# Side-chain replacements in a nanobody against a Mytilus cystatin domain

The target was a cystatin domain-containing protein from Mytilus.

Target sequence: MSKPQIYGGWGPEQRSDADIQALVDNNPQMISLLRAAMNDQVLQVTSLTYRSQVVAGINYVVKVRTQNNEHVLLRIFQPLPGQGQLELVKFKVTEPIPTEF

Starting nanobody, numbered sequentially along the chain: EVQLVESGGGLVRAGGSLRLSCAASLRTSDFRISTMGWFRQDPGKEREFVAAIFSIVDETSYPDSVKGRFTISKDNARNAVYLQMNNLKPEDTAVYYCAVRLLSRSGPGQLTYWGQGTQVTVSS

Predicted structure:
């Protein structure tokens, strides 16, 4: 898993929208990974808030909620064009969103 | 399908300015533009990142070599991205390419499109 250089700090926590939800949903193995970690009850997640960090690409930390009202932090990396695909870097069942993940 | 049309390249003296434009022609609403960017390439070298705008959050990124001299901006109404290049140096000479990354609205799917390139030549 690559960790790009950090060019700036994390931005403020912001409310999610349809674009962030689409970003979350564009991680095809996310649900199966969450099911493995959280006892196979996860069907989908709803994004609530996020923070972003510009690097060589952009990192997102997205707080999502399962259908059982459990909160999960997703770390997602979007590379620059031509440098790979969107990547779910890691996740953590937690509240609130930490500034370091 | 997406078509990218680049313009604004040319010859300029060191210290001068150019503004590159890239207009994207989108034929479907199933995709969201998630990233727009500019890259450059010298013959025989790898393509070098120059500027990006992460359209979902309106954040920009630049490498140190152009930071403070180049500014990327977008016009959502025209599906266009611009690169304002100031204080140009001979080492900025390259073919400049725009790129657009699309994010599917209906599930997993990302597509990247590149323009044909526009030549920028900076004379000393």
């Amino acid at each position: 898993m690559s960790k790009p250089q950090i060019y700036g700090g994390w931005g403020p926590e912001q409310r999610s929208d349809a674009d962030i939800q689409a970003l979350v949903d564009n991680n095809p193995q996310m649900i199966s990974l969450l099911r493995a970690a959280m006892n196979d009850q996860v069907l989908q997640v709803t994004s609530l808030t996020y923070r972003s960090q510009v690097v060589a690409g952009i990192n997102y930390v997205v707080k999502v909620r399962t259908q059982n009202n459990e909160h999960v932090l997703l770390r997602i990396f979007q590379p620059l064009p031509g440098q790979g695909q969107l990547e779910l870097v890691k996740f953590k069942v937690t509240e609130p969103i930490p500034t370091e993940f | 399908e997406v078509q990218l049309v680049e313009s604004g390249g040319g010859l300029v003296r060191a210290g001068g300015s150019l503004r590159l434009s890239c207009a994207a022609s989108l034929r479907t609403s199933d995709f969201r533009i998630s990233t727009m960017g500019w890259f450059r390439q010298d013959p025989g070298k790898e393509r070098e990142f120059v500027a990006a705008i992460f359209s979902i959050v309106d954040e920009t990124s630049y490498p140190d070599s152009v930071k403070g001299r180049f500014t990327i901006s977008k016009d959502n109404a025209r599906n266009a991205v611009y690169l304002q290049m100031n204080n140009l140096k001979p080492e900025d000479t390259a073919v400049y390419y725009c790129a657009v990354r699309l994010l599917s609205r209906s599930g997993p799917g990302q597509l990247t499109y590149w323009g044909q390139g526009t030549q920028v030549t900076v004379s000393s």

Every structure and binding outcome described here was computed rather than measured.

## Round 1: A52G and G107S

The binder's A52, in CDR2, only grazed target L80, while G107, in CDR3, made a backbone hydrogen bond to target N26. With A52G and G107S, the variant scored far below the starting design, which remained the incumbent.

No reliable bound structure emerged. Glycine may have loosened CDR2, or serine may have disfavored a CDR3 backbone shape open to glycine, but the effects could not be separated.

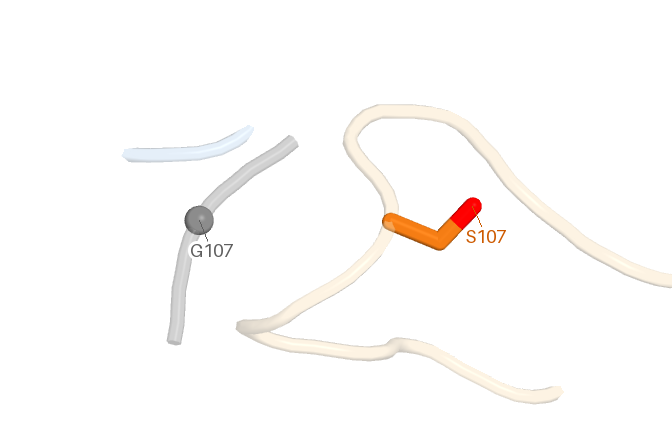
G107S is overlaid on the earlier design's pose, with the old side chain gray and the new one orange; target residues, blue in these close-ups, are too distant to appear. In every panel, a dashed line is a polar contact in that particular model; the text goes by what most predictions agree on, which may be fewer bonds.

## Round 2: R101W and T112S

In CDR3, R101 hydrogen-bonded to the backbone of target P79 and G84, and T112 rested against target P81. Replacing them with tryptophan and serine weakened the modelled interaction, and neither change was kept.

W101 lay against target Q78, P79, P81, Q85 and L86, retaining the G84 bond but losing the one to P79. S112 bonded to the target's G82 backbone. Elsewhere, some contacts formed, but binder F39 lost target P81 and binder F54 lost target L80. The bulky indole may have gained its contacts by displacing its neighbors.

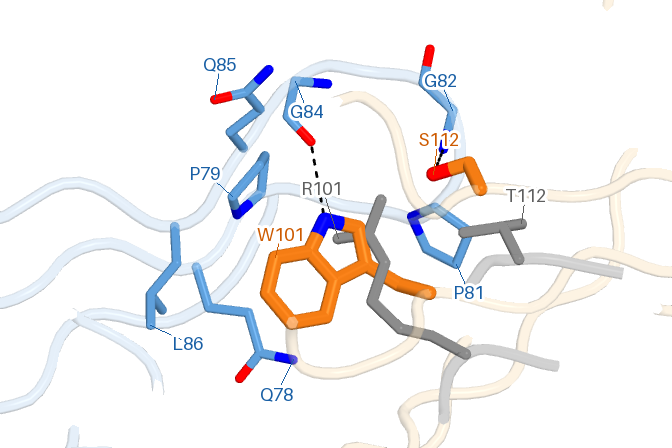
R101W and T112S are shown with target Q78, P79, P81, G82 and G84 to L86.

## Round 3: F54G and R101K

The CDR2 residue F54 covered target G57, I58 and L80. F54G was combined with R101K, at the arginine that bonded to the target's P79 and G84 backbone. Computed binding fell sharply, and the pair was discarded.

The variant could not be placed on the target with confidence. Removing the phenyl ring probably left a hydrophobic patch uncovered, and lysine cannot reproduce arginine's planar array of hydrogen-bond donors. Either loss could have mattered.

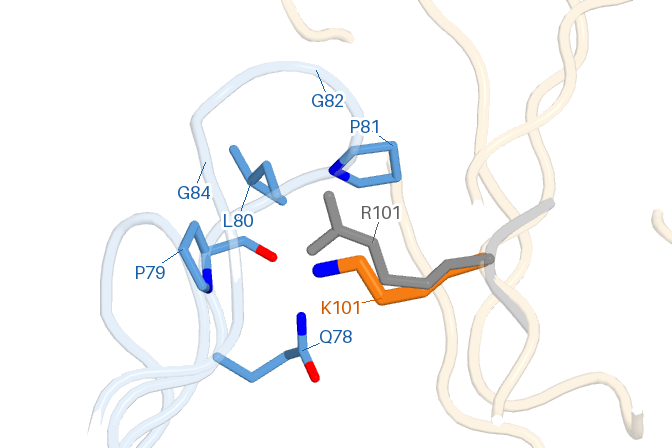
R101K is overlaid on the earlier design's pose beside target Q78 to G82 and G84.

## Round 4: S61M

S61, in CDR2, made only slight contact with target V54 and V55. The single replacement S61M scored below the incumbent and was dropped.

Methionine reached target Y7, V54, V55 and A56. Across the interface, binder R101 gained contact with target P81 but lost its P79 bond, and binder W114 left P81. Filling this space may have shifted the binder enough to offset the added hydrophobic contact.

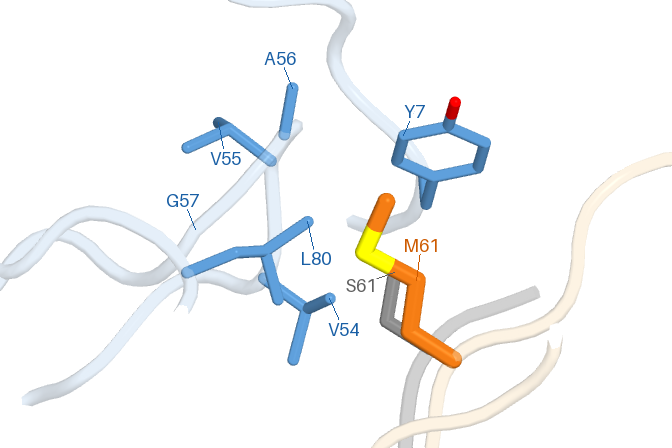
S61M is shown with target Y7, V54 to G57 and L80.

## Round 5: R32Q and S61L

R32, in CDR1, formed a salt bridge with D19 on a target helix, and S61 lay at the fringe of target V54 and V55. After R32Q and S61L, computed binding was essentially unchanged, so the incumbent stayed.

Q32 touched D19 and bonded to its backbone, while binder R105 took up a salt bridge with it. L61 met target Y7, V54, A56 and L80, but binder R101 again lost its P79 bond. The salt bridge from position 32 appeared dispensable, although opposing effects of the replacements could have cancelled.

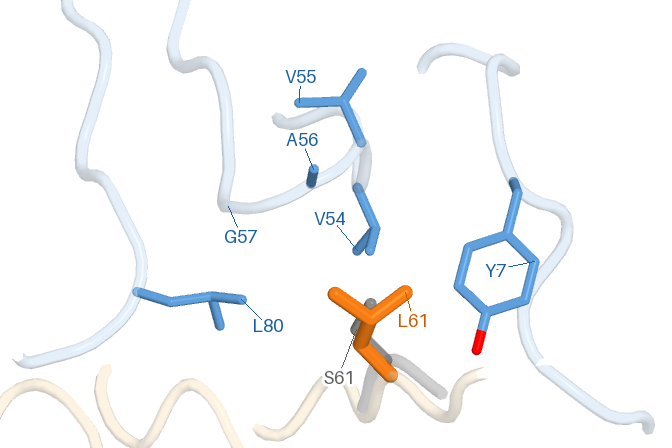
S61L is shown with target Y7, V54 to G57 and L80.

## Round 6: F54A and R101N

F54A cut the ring lying over target G57, I58 and L80 to a methyl group, and R101N shortened the side chain that reached the target's P79 and G84 backbone. The modelled interaction became much weaker, and both were rejected.

As in round 3, no dependable complex was predicted. Alanine was probably too small to cover the patch, and asparagine may have been too short to reach the loop. Because both positions again changed together, neither could be singled out.

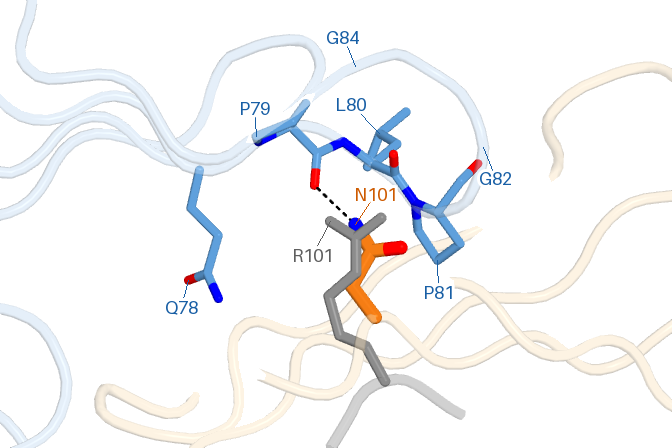
R101N is shown with target Q78 to G82 and G84.

## Round 7: V57L and Q110E

V57, in CDR2, touched target Y50, and Q110, in CDR3, touched target L86. Computed binding went down with V57L and Q110E, leaving the incumbent in place.

L57 kept the Y50 contact, whereas E110 lay against target Q85 instead of L86. Despite gains elsewhere, binder F54, L103 and W114 lost target L80, A22 and P81, respectively. The larger leucine or the new negative charge may have unsettled these nonpolar contacts.

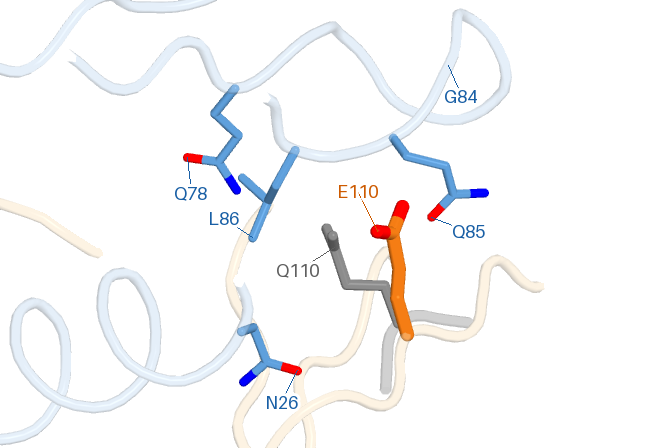
Q110E is shown with target N26, Q78 and G84 to L86.

## Round 8: E59R

E59, in CDR2, leaned against V54 on a target strand. E59R strengthened the modelled interaction, and this variant became the incumbent.

Arginine preserved the V54 contact and added hydrogen bonds to both the side chain and backbone of target S52. Its long arm and terminal donors probably suited the strand, reaching oxygen atoms that glutamate had not engaged. Here the gain belonged to a single replacement.

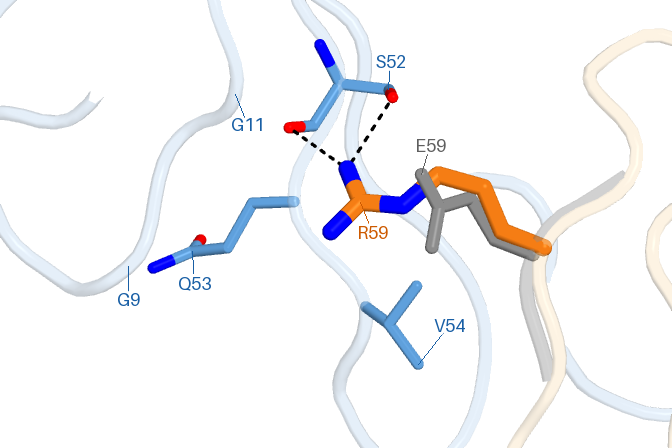
E59R is shown with target G9, G11 and S52 to V54.

## Round 9: S104G and T112D

In CDR3, S104 bonded through its backbone to target N26, and T112 touched target P81. The variant carrying S104G and T112D scored above the incumbent, and both were carried forward with R59.

G104 kept the N26 bond, which required no side chain. D112 retained P81 and added a bond to the target's G82 backbone, while binder R101 gained contact with P81. A better fit around this target loop was a plausible cause, though glycine's flexibility may also have helped. The G82 bond was no guarantee, having also appeared in round 2.

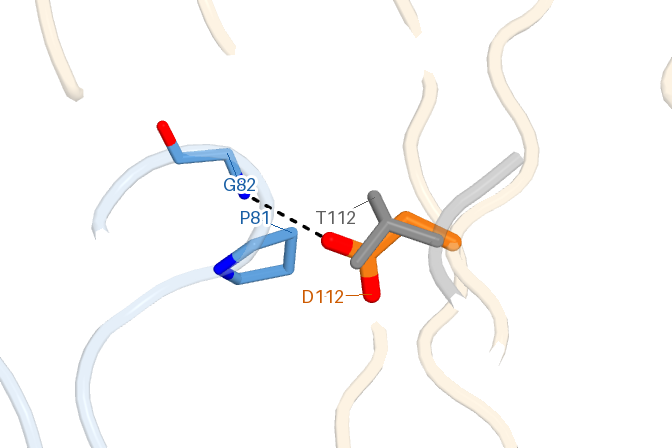
T112D is shown with target P81 and G82.

## Round 10: R101E and L103Q

R101 now touched target P81 as well as bonding to P79 and G84. Nearby in CDR3, L103 lay against A22, L23 and N26 on the target's helical face. R101E with L103Q drove computed binding far down, and the incumbent was retained.

Both new side chains hydrogen-bonded to target Q78, but their predecessors' contacts were gone, as was the bond from binder G109 to target N26. New bonds from binder Q110 to the target's G84 and L86 backbone did not compensate. Glutamate cannot ordinarily donate to backbone carbonyls, and glutamine was probably a poor substitute for leucine on a largely nonpolar surface.

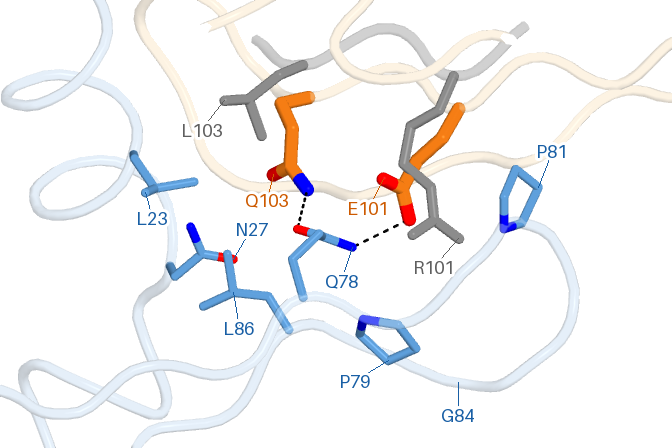
R101E and L103Q are shown with target L23, N27, Q78, P79, P81, G84 and L86.

## Round 11: S61F and R101K

In the incumbent, S61 bonded to the backbone of target V55, and R101 engaged target P79, P81 and G84. With S61F and R101K, the design scored far lower and was set aside.

F61 contacted target Y7, V54, V55 and A56 but gave up the hydrogen bond. K101 touched target Q78 and P81 and bonded to G84, without the P79 bond. Those lost bonds may have contributed, and once again extra hydrophobic contact at position 61 came with no overall gain.

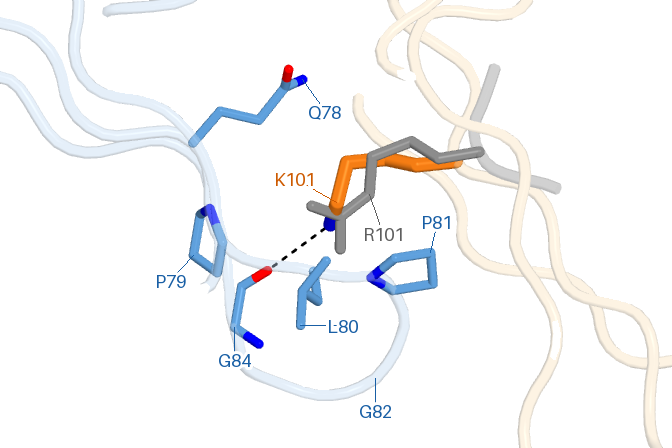
R101K is shown with target Q78 to G82 and G84.

## Round 12: R32I and R101Q

R32I removed the arginine paired with target D19, and R101Q removed the one engaging target P79, P81 and G84. Computed binding went up, giving a new incumbent that carried both replacements.

I32 lay against target D19 and A22. Q101 kept the P79 bond and P81 contact, and both touched and hydrogen-bonded to target Q78. Binder Q110 gained bonds to the target's G84 and L86 backbone, although binder L103 lost target A22 and binder D112 lost P81.

Isoleucine probably suited the small nonpolar patch at A22. Glutamine, longer than asparagine and able to donate hydrogen bonds unlike glutamate, could bridge Q78 and P79. How the gain divided between them was unresolved.

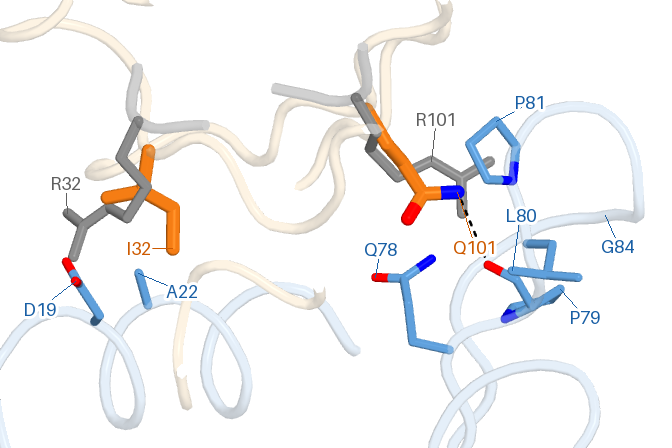
R101Q and R32I are shown with target D19, A22, Q78 to P81 and G84.

## Round 13: I56M and T60R

In CDR2, I56 contacted target D19, I20 and L23, while T60 only skimmed target V54. I56M with T60R left the modelled interaction about as strong as before, and neither was adopted.

M56 kept D19 and L23 but lost I20, and binder L103 lost target N26. R60 remained marginal to the interface. Methionine apparently supplied enough nonpolar surface to stand in for isoleucine.

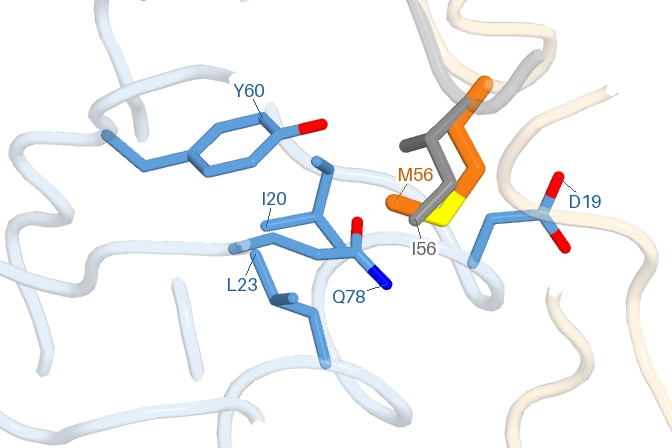
I56M is shown with target D19, I20, L23, Y60 and Q78.

## Round 14: D112L

D112 hydrogen-bonded to the backbone of target G82. D112L scored about level with the incumbent, so aspartate stayed.

Leucine exchanged that bond for contact with target P81, while binder Q101 lost its close fit against target Q78 and its P79 bond. Nonpolar contact with proline may have balanced these losses, suggesting that position 112 did not require a charge.

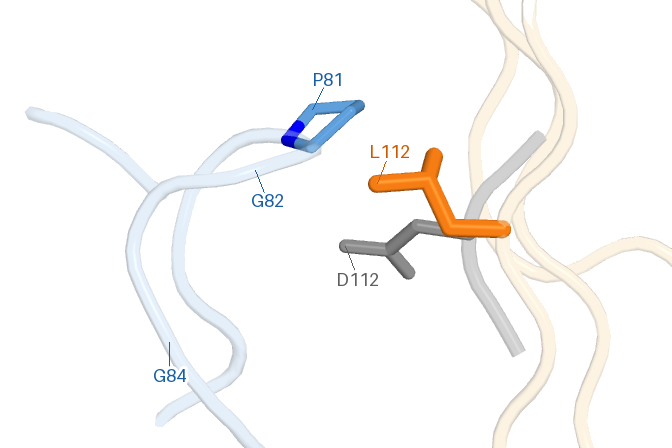
D112L is shown with target P81, G82 and G84.

## Round 15: I32R and G109S

I32 touched target D19 and A22, and G109, in CDR3, made a backbone bond to target N26. Restoring arginine through I32R, together with G109S, made the modelled interaction weaker. Neither replacement survived.

R32 recovered the D19 salt bridge but lost A22. S109 kept the N26 bond, and binder P108 replaced L103 against that residue. The result was consistent with isoleucine fitting better at position 32, but serine could also have strained the loop.

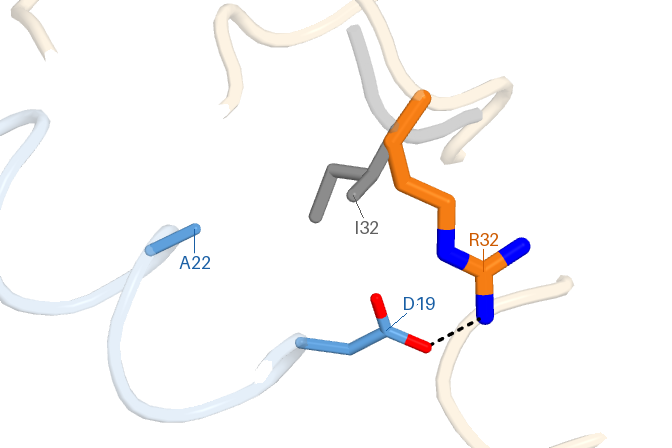
I32R is shown with target D19 and A22.

## Round 16: A52L and L103G

A52L enlarged the binder side chain that brushed target L80, and L103G removed the one resting on target L23, N26 and L86. Computed binding dropped steeply, and the incumbent stood.

L52 made fuller contact with L80, but G103 scarcely reached N26, and binder G109 lost its N26 bond, as in round 10. Leucine at position 103 probably both covered hydrophobic surface and steadied CDR3, although crowding by L52 could not be excluded.

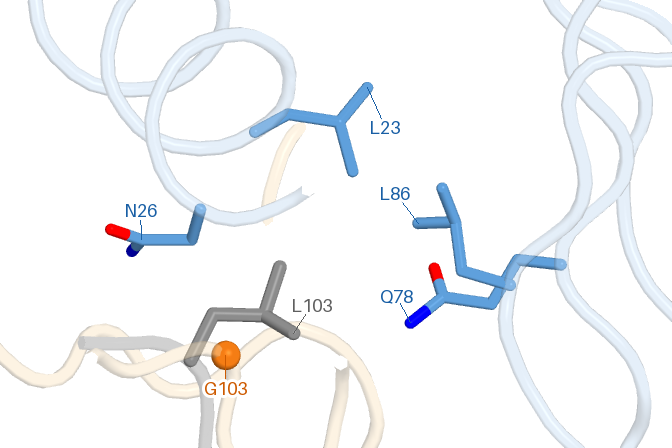
L103G is shown with target L23, N26, Q78 and L86.

## The resulting design

The best design, from round 12, carried R32I, E59R, R101Q, S104G and T112D. It scored far above the starting nanobody, and its interface was predicted with confidence.

Final sequence: EVQLVESGGGLVRAGGSLRLSCAASLRTSDFIISTMGWFRQDPGKEREFVAAIFSIVDRTSYPDSVKGRFTISKDNARNAVYLQMNNLKPEDTAVYYCAVQLLGRSGPGQLDYWGQGTQVTVSS

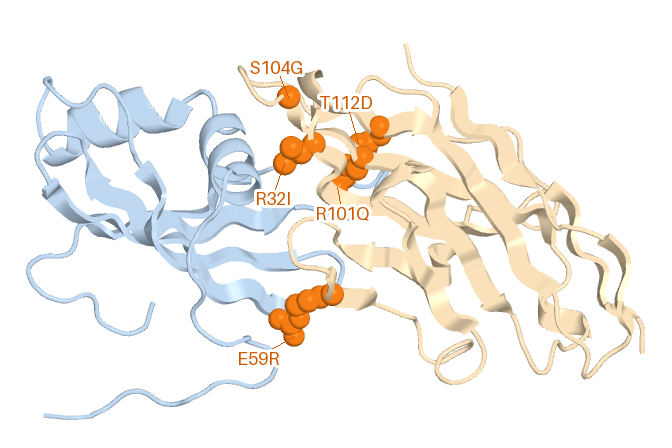
The final complex is shown with the target pale blue, the binder pale orange and side chains differing from the start as orange spheres.

## What the predictions favor

The predictions favor nonpolar cover for the target's L80 and P81. Binder F49 and F54 met L80, with F54 extending over target V54, G57 and I58, while binder T35, F39, A99 and W114 surrounded P81. Hydrophobic side chains also suited the helical face: binder I32 at A22, I56 at I20 and L23, and L103 between L23 and L86.

Among polar contacts, the clearest preference was for arginine at binder position 59, reaching target S52. Glutamine at 101 engaged target Q78 and P79, and glutamine at 110 engaged Q78, G84 and L86. The backbones of binder G104 and G109 held target N26, and binder R105 paired with target D19. Position 112 accepted either aspartate or leucine.

The predictions argue against shrinking binder F54, making L103 small or polar, or placing lysine, asparagine, glutamate or tryptophan at 101, although all these changes were tested in pairs. Bulky hydrophobic residues at 61 brought no predicted gain. Added contacts tended to help when the existing fit around the target's helical face and P81 loop was largely preserved.